The starting design is an antibody Fv directed at an Arm DNA-binding domain-containing protein from Sinorhizobium. Its VH domain lies across the target's strands, while VL rests largely against a helix. Every structure and binding outcome here comes from computation, not measurement.

Target sequence: MPINKLSDKQVRGIKKPGNHADGGNLYLRVRENGSKSFIVKATIDKNQREWTIGSYGSEEHQFSLAEARKRRDEIMAHLG

Starting design: VH: EVQLVQSGAEVKKPGESLKISCKGSGYDFTDYDMHWVRQAPGQRLEWMGSINTETGQLAYNQKFKDRFVFSLDTSVSTAYLQISSLKAEDTAVYYCARDVNGTFAYWGQGTTVTVSS VL: DIQMTQSPSSVSASVGDRVTITCSASQGGSQFFNWYQQKPGKAPKLLIYHASNLQSGVPSRFSGSGSGTDFTLTISSLQPEDFATYYCQYNILMRGTFGGGTKLEIK

A model of the two together, with the target as the first chain:
Amino acid sequence: MPINKLSDKQVRGIKKPGNHADGGNLYLRVRENGSKSFIVKATIDKNQREWTIGSYGSEEHQFSLAEARKRRDEIMAHLG
Amino acid sequence: EVQLVQSGAEVKKPGESLKISCKGSGYDFTDYDMHWVRQAPGQRLEWMGSINTETGQLAYNQKFKDRFVFSLDTSVSTAYLQISSLKAEDTAVYYCARDVNGTFAYWGQGTTVTVSS
Amino acid sequence: DIQMTQSPSSVSASVGDRVTITCSASQGGSQFFNWYQQKPGKAPKLLIYHASNLQSGVPSRFSGSGSGTDFTLTISSLQPEDFATYYCQYNILMRGTFGGGTKLEIK
């Protein structure tokens, strides 16, 4: 399955609200107010589950695309 | 300014129930998960569980799965902790904390609960 | 469930001392590891996030390090206002488990 489908330029520039897949269960969530965050979505025991990684950005407590992918990998490893 | 304001102190008898509120302001309430943390007098912090404020998805510390219920009213940006069948051992301060990018940078002021006969 | 083992449970030290507190998680994930300070009657205060990043407004004498499952909080030169209890935390999958705490007493 394709992974790492987004580019840094796309993440910075996407304005359409909704979930934009990067692959590997990682999504960029864009809200109506333009704020961006990374989430992981996976199906566990027939239920869709969602975990928030954190806000996109370069400031304190924020995540770059590369950092979000790293955290996605850690989350997915914990899921087994 | 981000604030989490909790409901006031409670004095209860064993067997009663209570509902603690935690109102978030200064941010979009559904953007950040809410956690509940307990601290009995003189004791360590205990993580109780959390709720995803957008989806309602729950995670419980196994210790707290039976008598403790997390809920939301997003129309008033409020998370709730309900404790039923109160026991003396439930005497503690209960905190809410907002999960910001994997950290608890913002905490409620705490709600002191005393359970005694 | 992730288990957190924090040590020591208490330490007594003098102003100017270097103090080291350690924490081990039953499962790894270094970027999900935080340190908090708590003074009596107050909510905890974030010090270090994602293992090694200093929270804004926290004095630079505090630092965090570690990898895998083993993490350390260091206070390089203890000050009187550092009397407090310190907690590590591992936060993943909506689960924000705390270590048992370290009570730091100042002579």

Numbering runs sequentially along each chain. VH D31 and E54 form salt bridges with the target's strand arginines, VH N101 meets target H61 and F63 in a loop, and VL CDR-L3 covers target W51, I75, H78 and L79. Each trial is compared with the parent sequence, the best design so far.

Trial 1. VL L93 lies against target W51 and L79. In the computational model, does L93I tighten or loosen the complex?

Result: Neither; the modelled complex is about as tight, and the parent sequence stays. Isoleucine keeps those partners and adds I75, so this greasy patch seems to accept either shape.

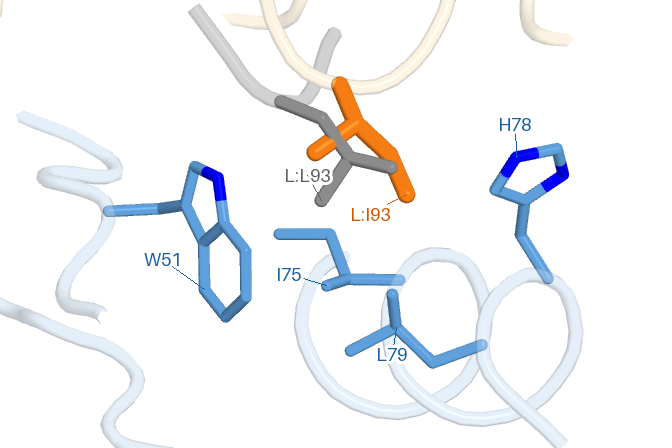
VL L93I near target W51, I75, H78 and L79, with the old side chain gray, the new one orange and target residues blue. The close-ups each come from a single predicted structure, whose polar contacts are dashed; the discussion ignores those that don't recur across predictions.

Trial 2. VL G29 has no steady target contact, and VL M94 leans on target W51. In which direction does G29S/M94Q push predicted binding?

Result: Upward, and both changes enter the parent sequence. S29 still has no steady partner, while Q94 only brushes target R49, E50 and W51. Elsewhere, VH N52 gains a hydrogen bond to target T52, and VL Q55 loses one to H61. Neither change can be credited alone.

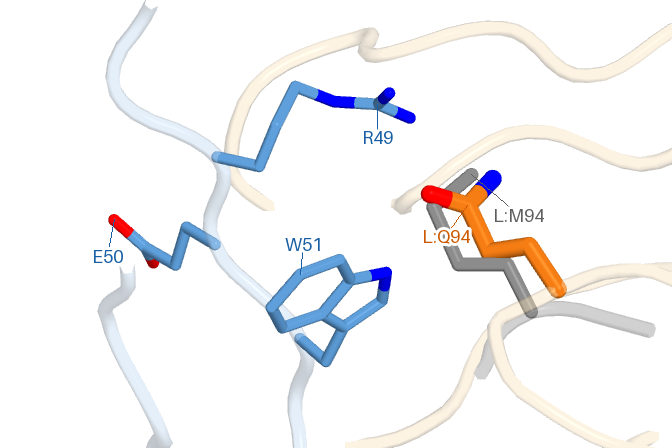
VL M94Q beside target R49, E50 and W51.

Trial 3. VH N101 now touches target F63 and hydrogen-bonds to R71. Can you predict how N101Y shifts affinity?

Result: Sharply downward in the model, so N101 stays. Tyrosine rests against target H61 and F63 but gives up the bonds to R71, and VH Y32 and N52 also lose contacts. A compact polar side chain probably fits here better than a ring.

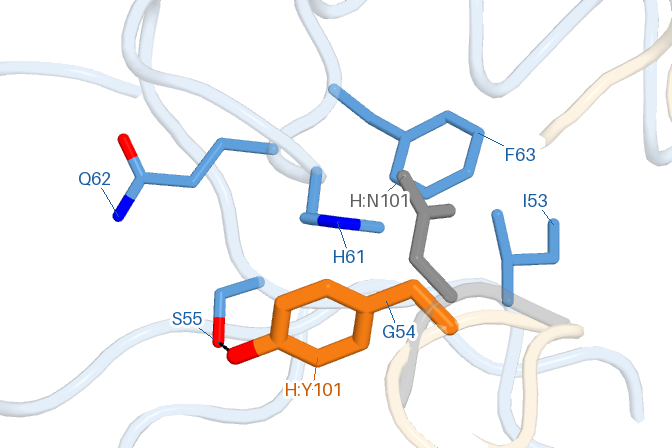
VH N101Y near target G54, S55, H61 and F63, with the old binder laid onto the new pose.

Trial 4. VH G26 just grazes target H61. If we make G26A, do we lose affinity?

Result: No, predicted affinity is about the same, and we keep the parent sequence. Alanine has no steady contact. The pose shifts: VH N101 gains target G54 and S55, while VH T30 and D31 lose bonds to the strand arginines, perhaps an even trade.

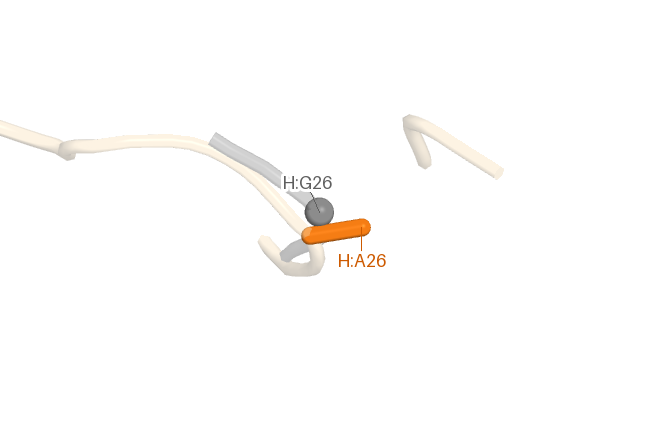
VH G26A, with the old binder laid onto the new pose and no target residue close enough to draw.

Trial 5. VH L58 makes only glancing contact with target R49. Is L58I better, worse or the same for binding?

Result: Worse, by prediction, so leucine remains. Isoleucine makes no steady contact, and VH N52 loses its hydrogen bond to target T52. Branching next to the backbone may unsettle CDR-H2.

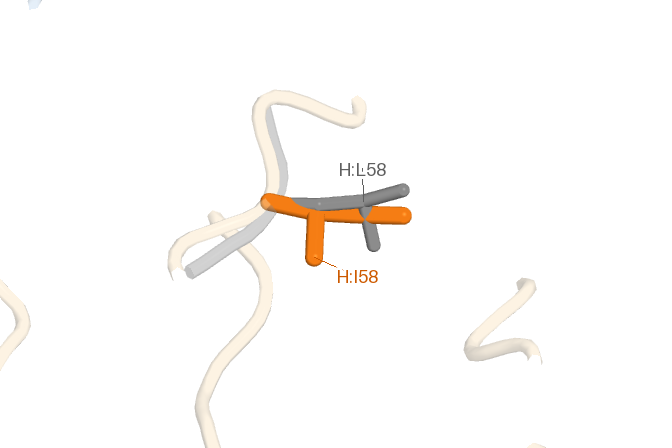
VH L58I, with no target residue close enough to draw.

Trial 6. VL I92 sits against target H78. Does I92Y tighten or loosen the modelled complex?

Result: It loosens it, and I92 stays. Tyrosine keeps H78 and hydrogen-bonds to the backbone of target I75, H78 and L79, but across the interface VH T30 and D31 lose their bonds to R29. Accommodating the ring may cost more than its new bonds repay.

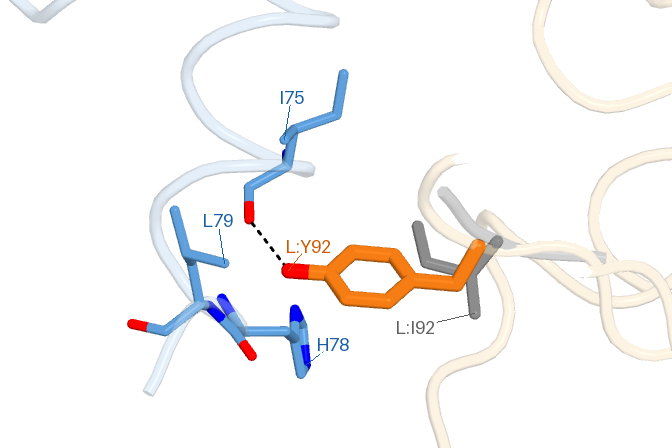
VL I92Y beside target I75, H78 and L79.

Trial 7. VH D28 hydrogen-bonds to target S55, and VL Q94 brushes target R49, E50 and W51. Which way does VH D28T/VL Q94M push binding?

Result: Downward in the prediction, so neither change is kept. T28 lacks the S55 bond and merely skims target N33, M94 returns to W51, and the pose shifts. The lost bond could matter, but this pair cannot tell us which change is responsible.

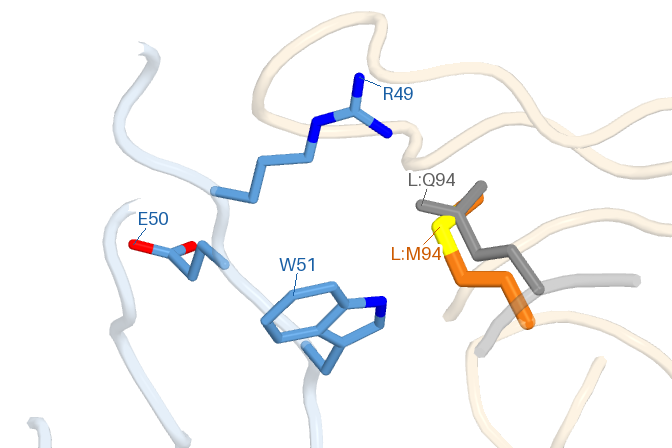
VL Q94M beside target R49, E50 and W51.

Trial 8. VH D33 lightly touches target T52. What would you predict for affinity after D33R?

Result: Predicted affinity drops steeply, and we keep D33. The model finds no pose it can trust, so there are no new contacts to interpret. Replacing a short acid with a long cation may disrupt the antibody's own loops or their approach to the target.

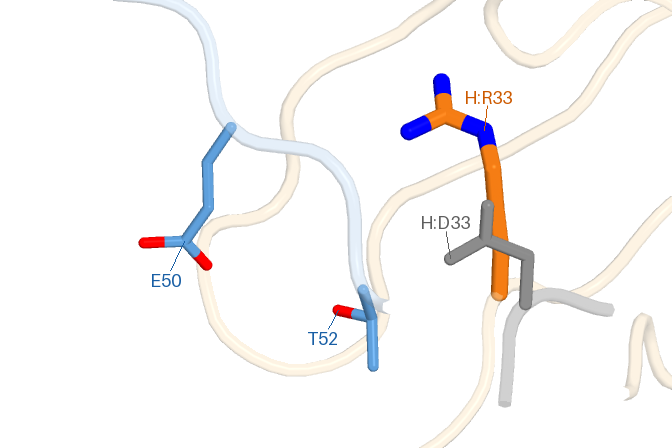
VH D33R near target E50 and T52.

Trial 9. VH T55 grazes target E50. Do we lose affinity if we make T55Y?

Result: Yes, computed affinity falls, and the change is dropped. Tyrosine only skims target R29 and E50, while the pose shifts and VH T30 and D31 lose arginine bonds. The ring apparently adds bulk without finding a surface to lie on.

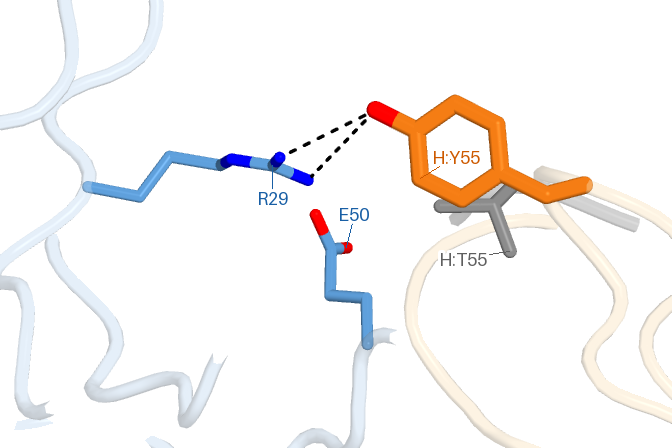
VH T55Y near target R29 and E50.

Trial 10. VH N52 hydrogen-bonds to target T52 and the backbone of E50. Is N52F better, worse or the same as the parent sequence?

Result: It is predicted to bind worse, so N52 remains. Phenylalanine presses against E50, but its side chain cannot hydrogen-bond. This stretch of strand probably wants a polar partner.

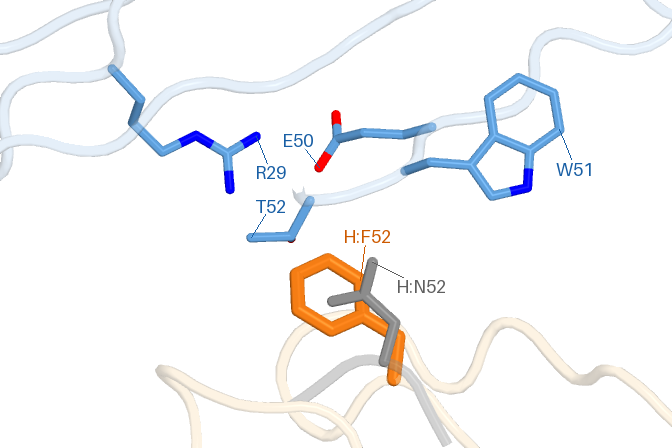
VH N52F near target R29, E50, W51 and T52.

Trial 11. VH Y32 lies against target G54 and H61 and hydrogen-bonds to S55 and H61; VL L93 touches target W51 and L79. Does VH Y32R/VL L93I tighten or loosen the modelled complex?

Result: Neither, and the parent sequence stands. In a shifted pose, R32 retains only a bond to S55, while I93 spreads over W51, I75, H78 and L79. Since L93I alone made little difference earlier, Y32R is probably tolerated too.

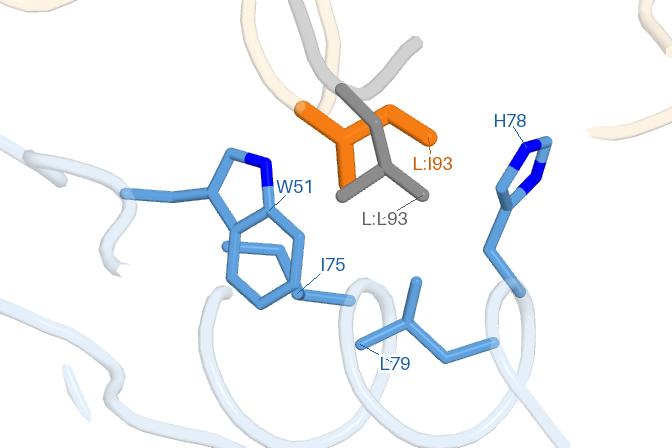
VL L93I among target W51, I75, H78 and L79.

Trial 12. VH D31 forms salt bridges with target R29 and R31, hydrogen-bonds to S37 and S55, and touches G54. In which direction does D31T push predicted binding?

Result: Nowhere; it stays roughly put, and D31 is retained. Threonine gives up that network and just brushes R31. New contacts from VH N101 to target H61 and VL Q31 to target R71 may compensate, or these salt bridges may be worth less than they appear.

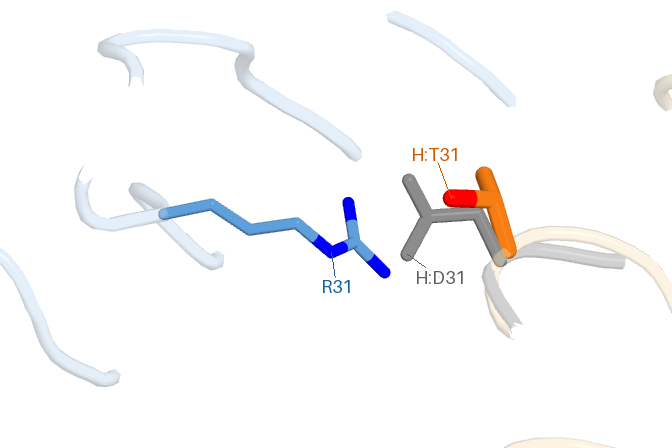
VH D31T near target R31, with the old binder laid onto the new pose.

Trial 13. VH V100 nestles against target H61 and F63. Can you predict which way V100Y moves affinity?

Result: Upward; predicted affinity rises, and Y100 joins the parent sequence. Tyrosine contacts H61 alone, where a ring could offer histidine a broader surface. The pose also shifts, bringing VH N101 to target G54 and S55, but similar shifts accompanied neutral and poorer trials, so that alone cannot explain the gain.

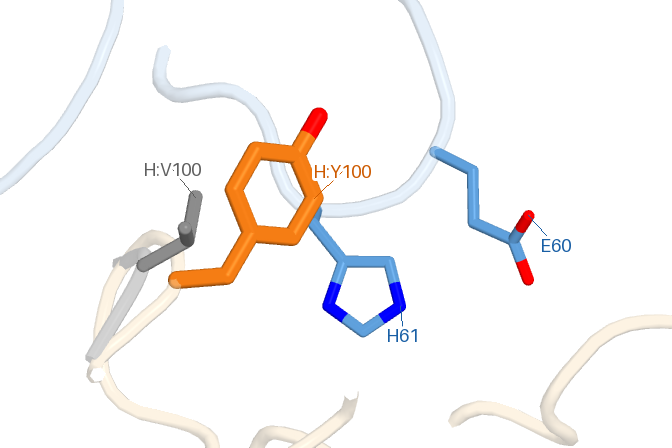
VH V100Y near target E60 and H61, with the old binder laid onto the new pose.

Trial 14. VL S56 hydrogen-bonds to target E60 through both backbone and side chain. If we make S56A, do we lose affinity?

Result: Yes, modelled affinity falls, so serine stays. Alanine preserves only the backbone bond. With no other contact changing, the hydroxyl's bond to the glutamate is the likely difference.

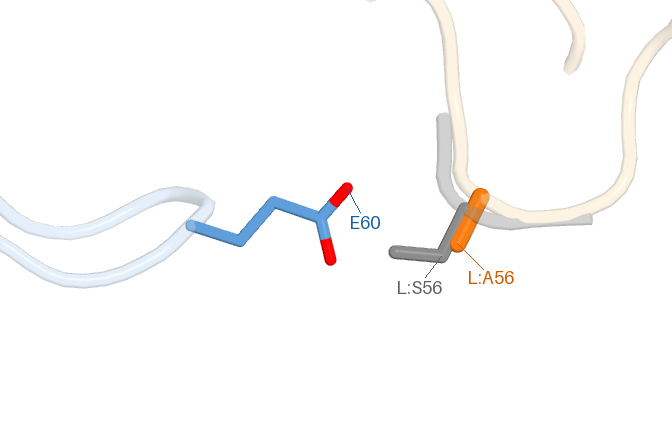
VL S56A beside target E60.

Trial 15. VL Q31 rests against target K70. Is Q31T better, worse or the same for predicted binding?

Result: About the same, and we keep Q31. Threonine also reaches K70, suggesting that this contact does not need the longer side chain.

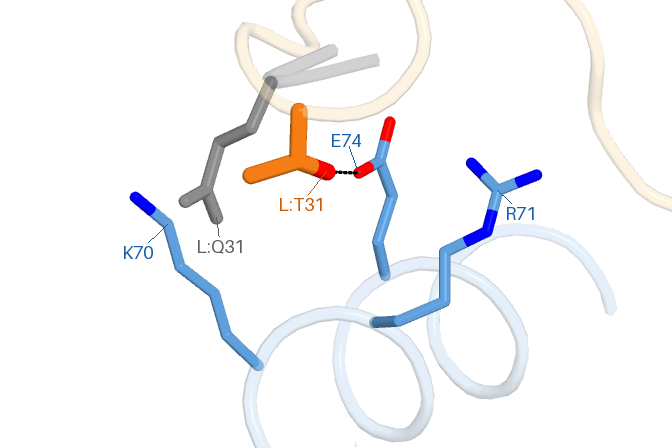
VL Q31T near target K70, R71 and E74.

Trial 16. VH T55 still makes only light contact with target E50. In the model, does T55I tighten or loosen the complex?

Result: It tightens the modelled complex, and I55 enters the parent sequence. Isoleucine likewise just grazes E50, so the contacts do not explain the gain. Unlike the tyrosine tried earlier, it keeps threonine's branched shape, which may suit the loop.

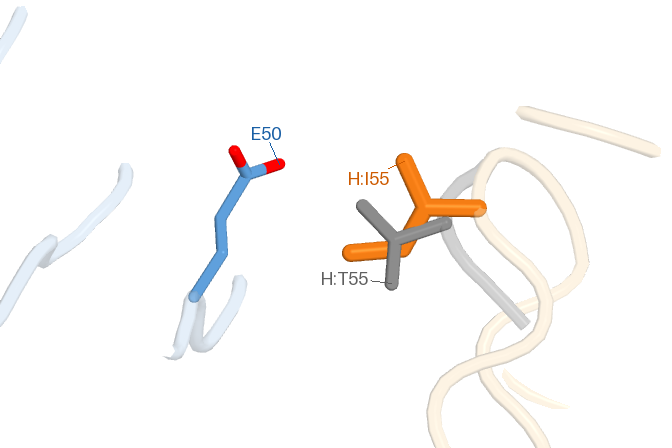
VH T55I beside target E50.

Trial 17. VL S29 now lies against target E74. In which direction does S29K push predicted binding?

Result: Far downward, so S29 remains. We might expect a salt bridge, but lysine leaves E74 and only skims target A77. The pose shifts, and VH N101 loses contact with target G54 and the S55 backbone. The long side chain probably cannot fit where serine sat.

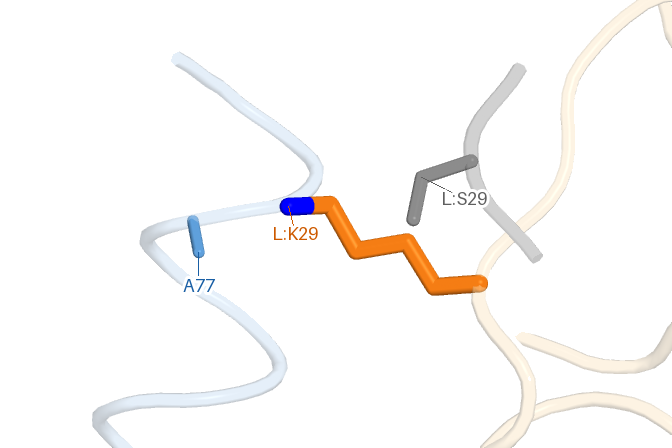
VL S29K near target A77, with the old binder laid onto the new pose.

The best design is therefore the one from trial 16, carrying VH T55I/V100Y and VL G29S/M94Q. It is predicted to bind far better than the start, and its interface is modelled with confidence.

Final design: VH: EVQLVQSGAEVKKPGESLKISCKGSGYDFTDYDMHWVRQAPGQRLEWMGSINTEIGQLAYNQKFKDRFVFSLDTSVSTAYLQISSLKAEDTAVYYCARDYNGTFAYWGQGTTVTVSS VL: DIQMTQSPSSVSASVGDRVTITCSASQGSSQFFNWYQQKPGKAPKLLIYHASNLQSGVPSRFSGSGSGTDFTLTISSLQPEDFATYYCQYNILQRGTFGGGTKLEIK

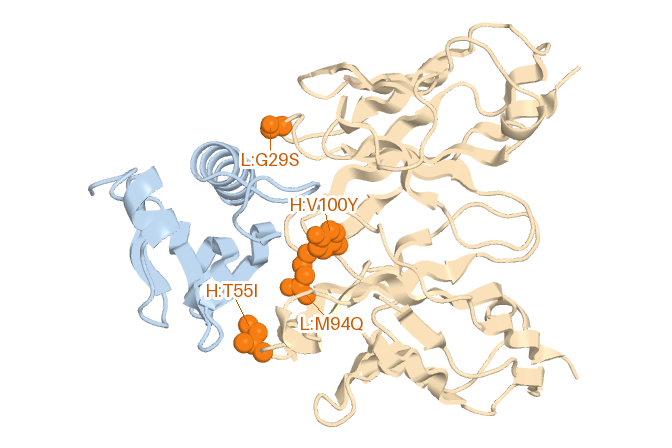
The whole final complex, with the target pale blue, the binder pale orange and side chains that differ from the start as orange spheres.

So what does this target want? At its loop around H61 and F63, the predictions favor an aromatic VH Y100 beside a compact polar VH N101, with the hydroxyl of VL S56 available to target E60. On its helix and neighboring W51, they favor aliphatic side chains at VL 92 and 93, flanked by aromatic VL F32 and Y90, and a small VL S29 by target E74. Along its strands, they favor hydrogen-bonding VH N52 and branched, nonpolar VH I55. VH D31 and E54 pair with the target's arginines, although D31 appears replaceable.

The predictions disfavor rings at VH 52, 55 and 101 or VL 92, isoleucine at VH 58, and especially long positive side chains at VH 33 or VL 29. A new hydrogen bond or a nearby opposite charge is no guarantee of better predicted binding.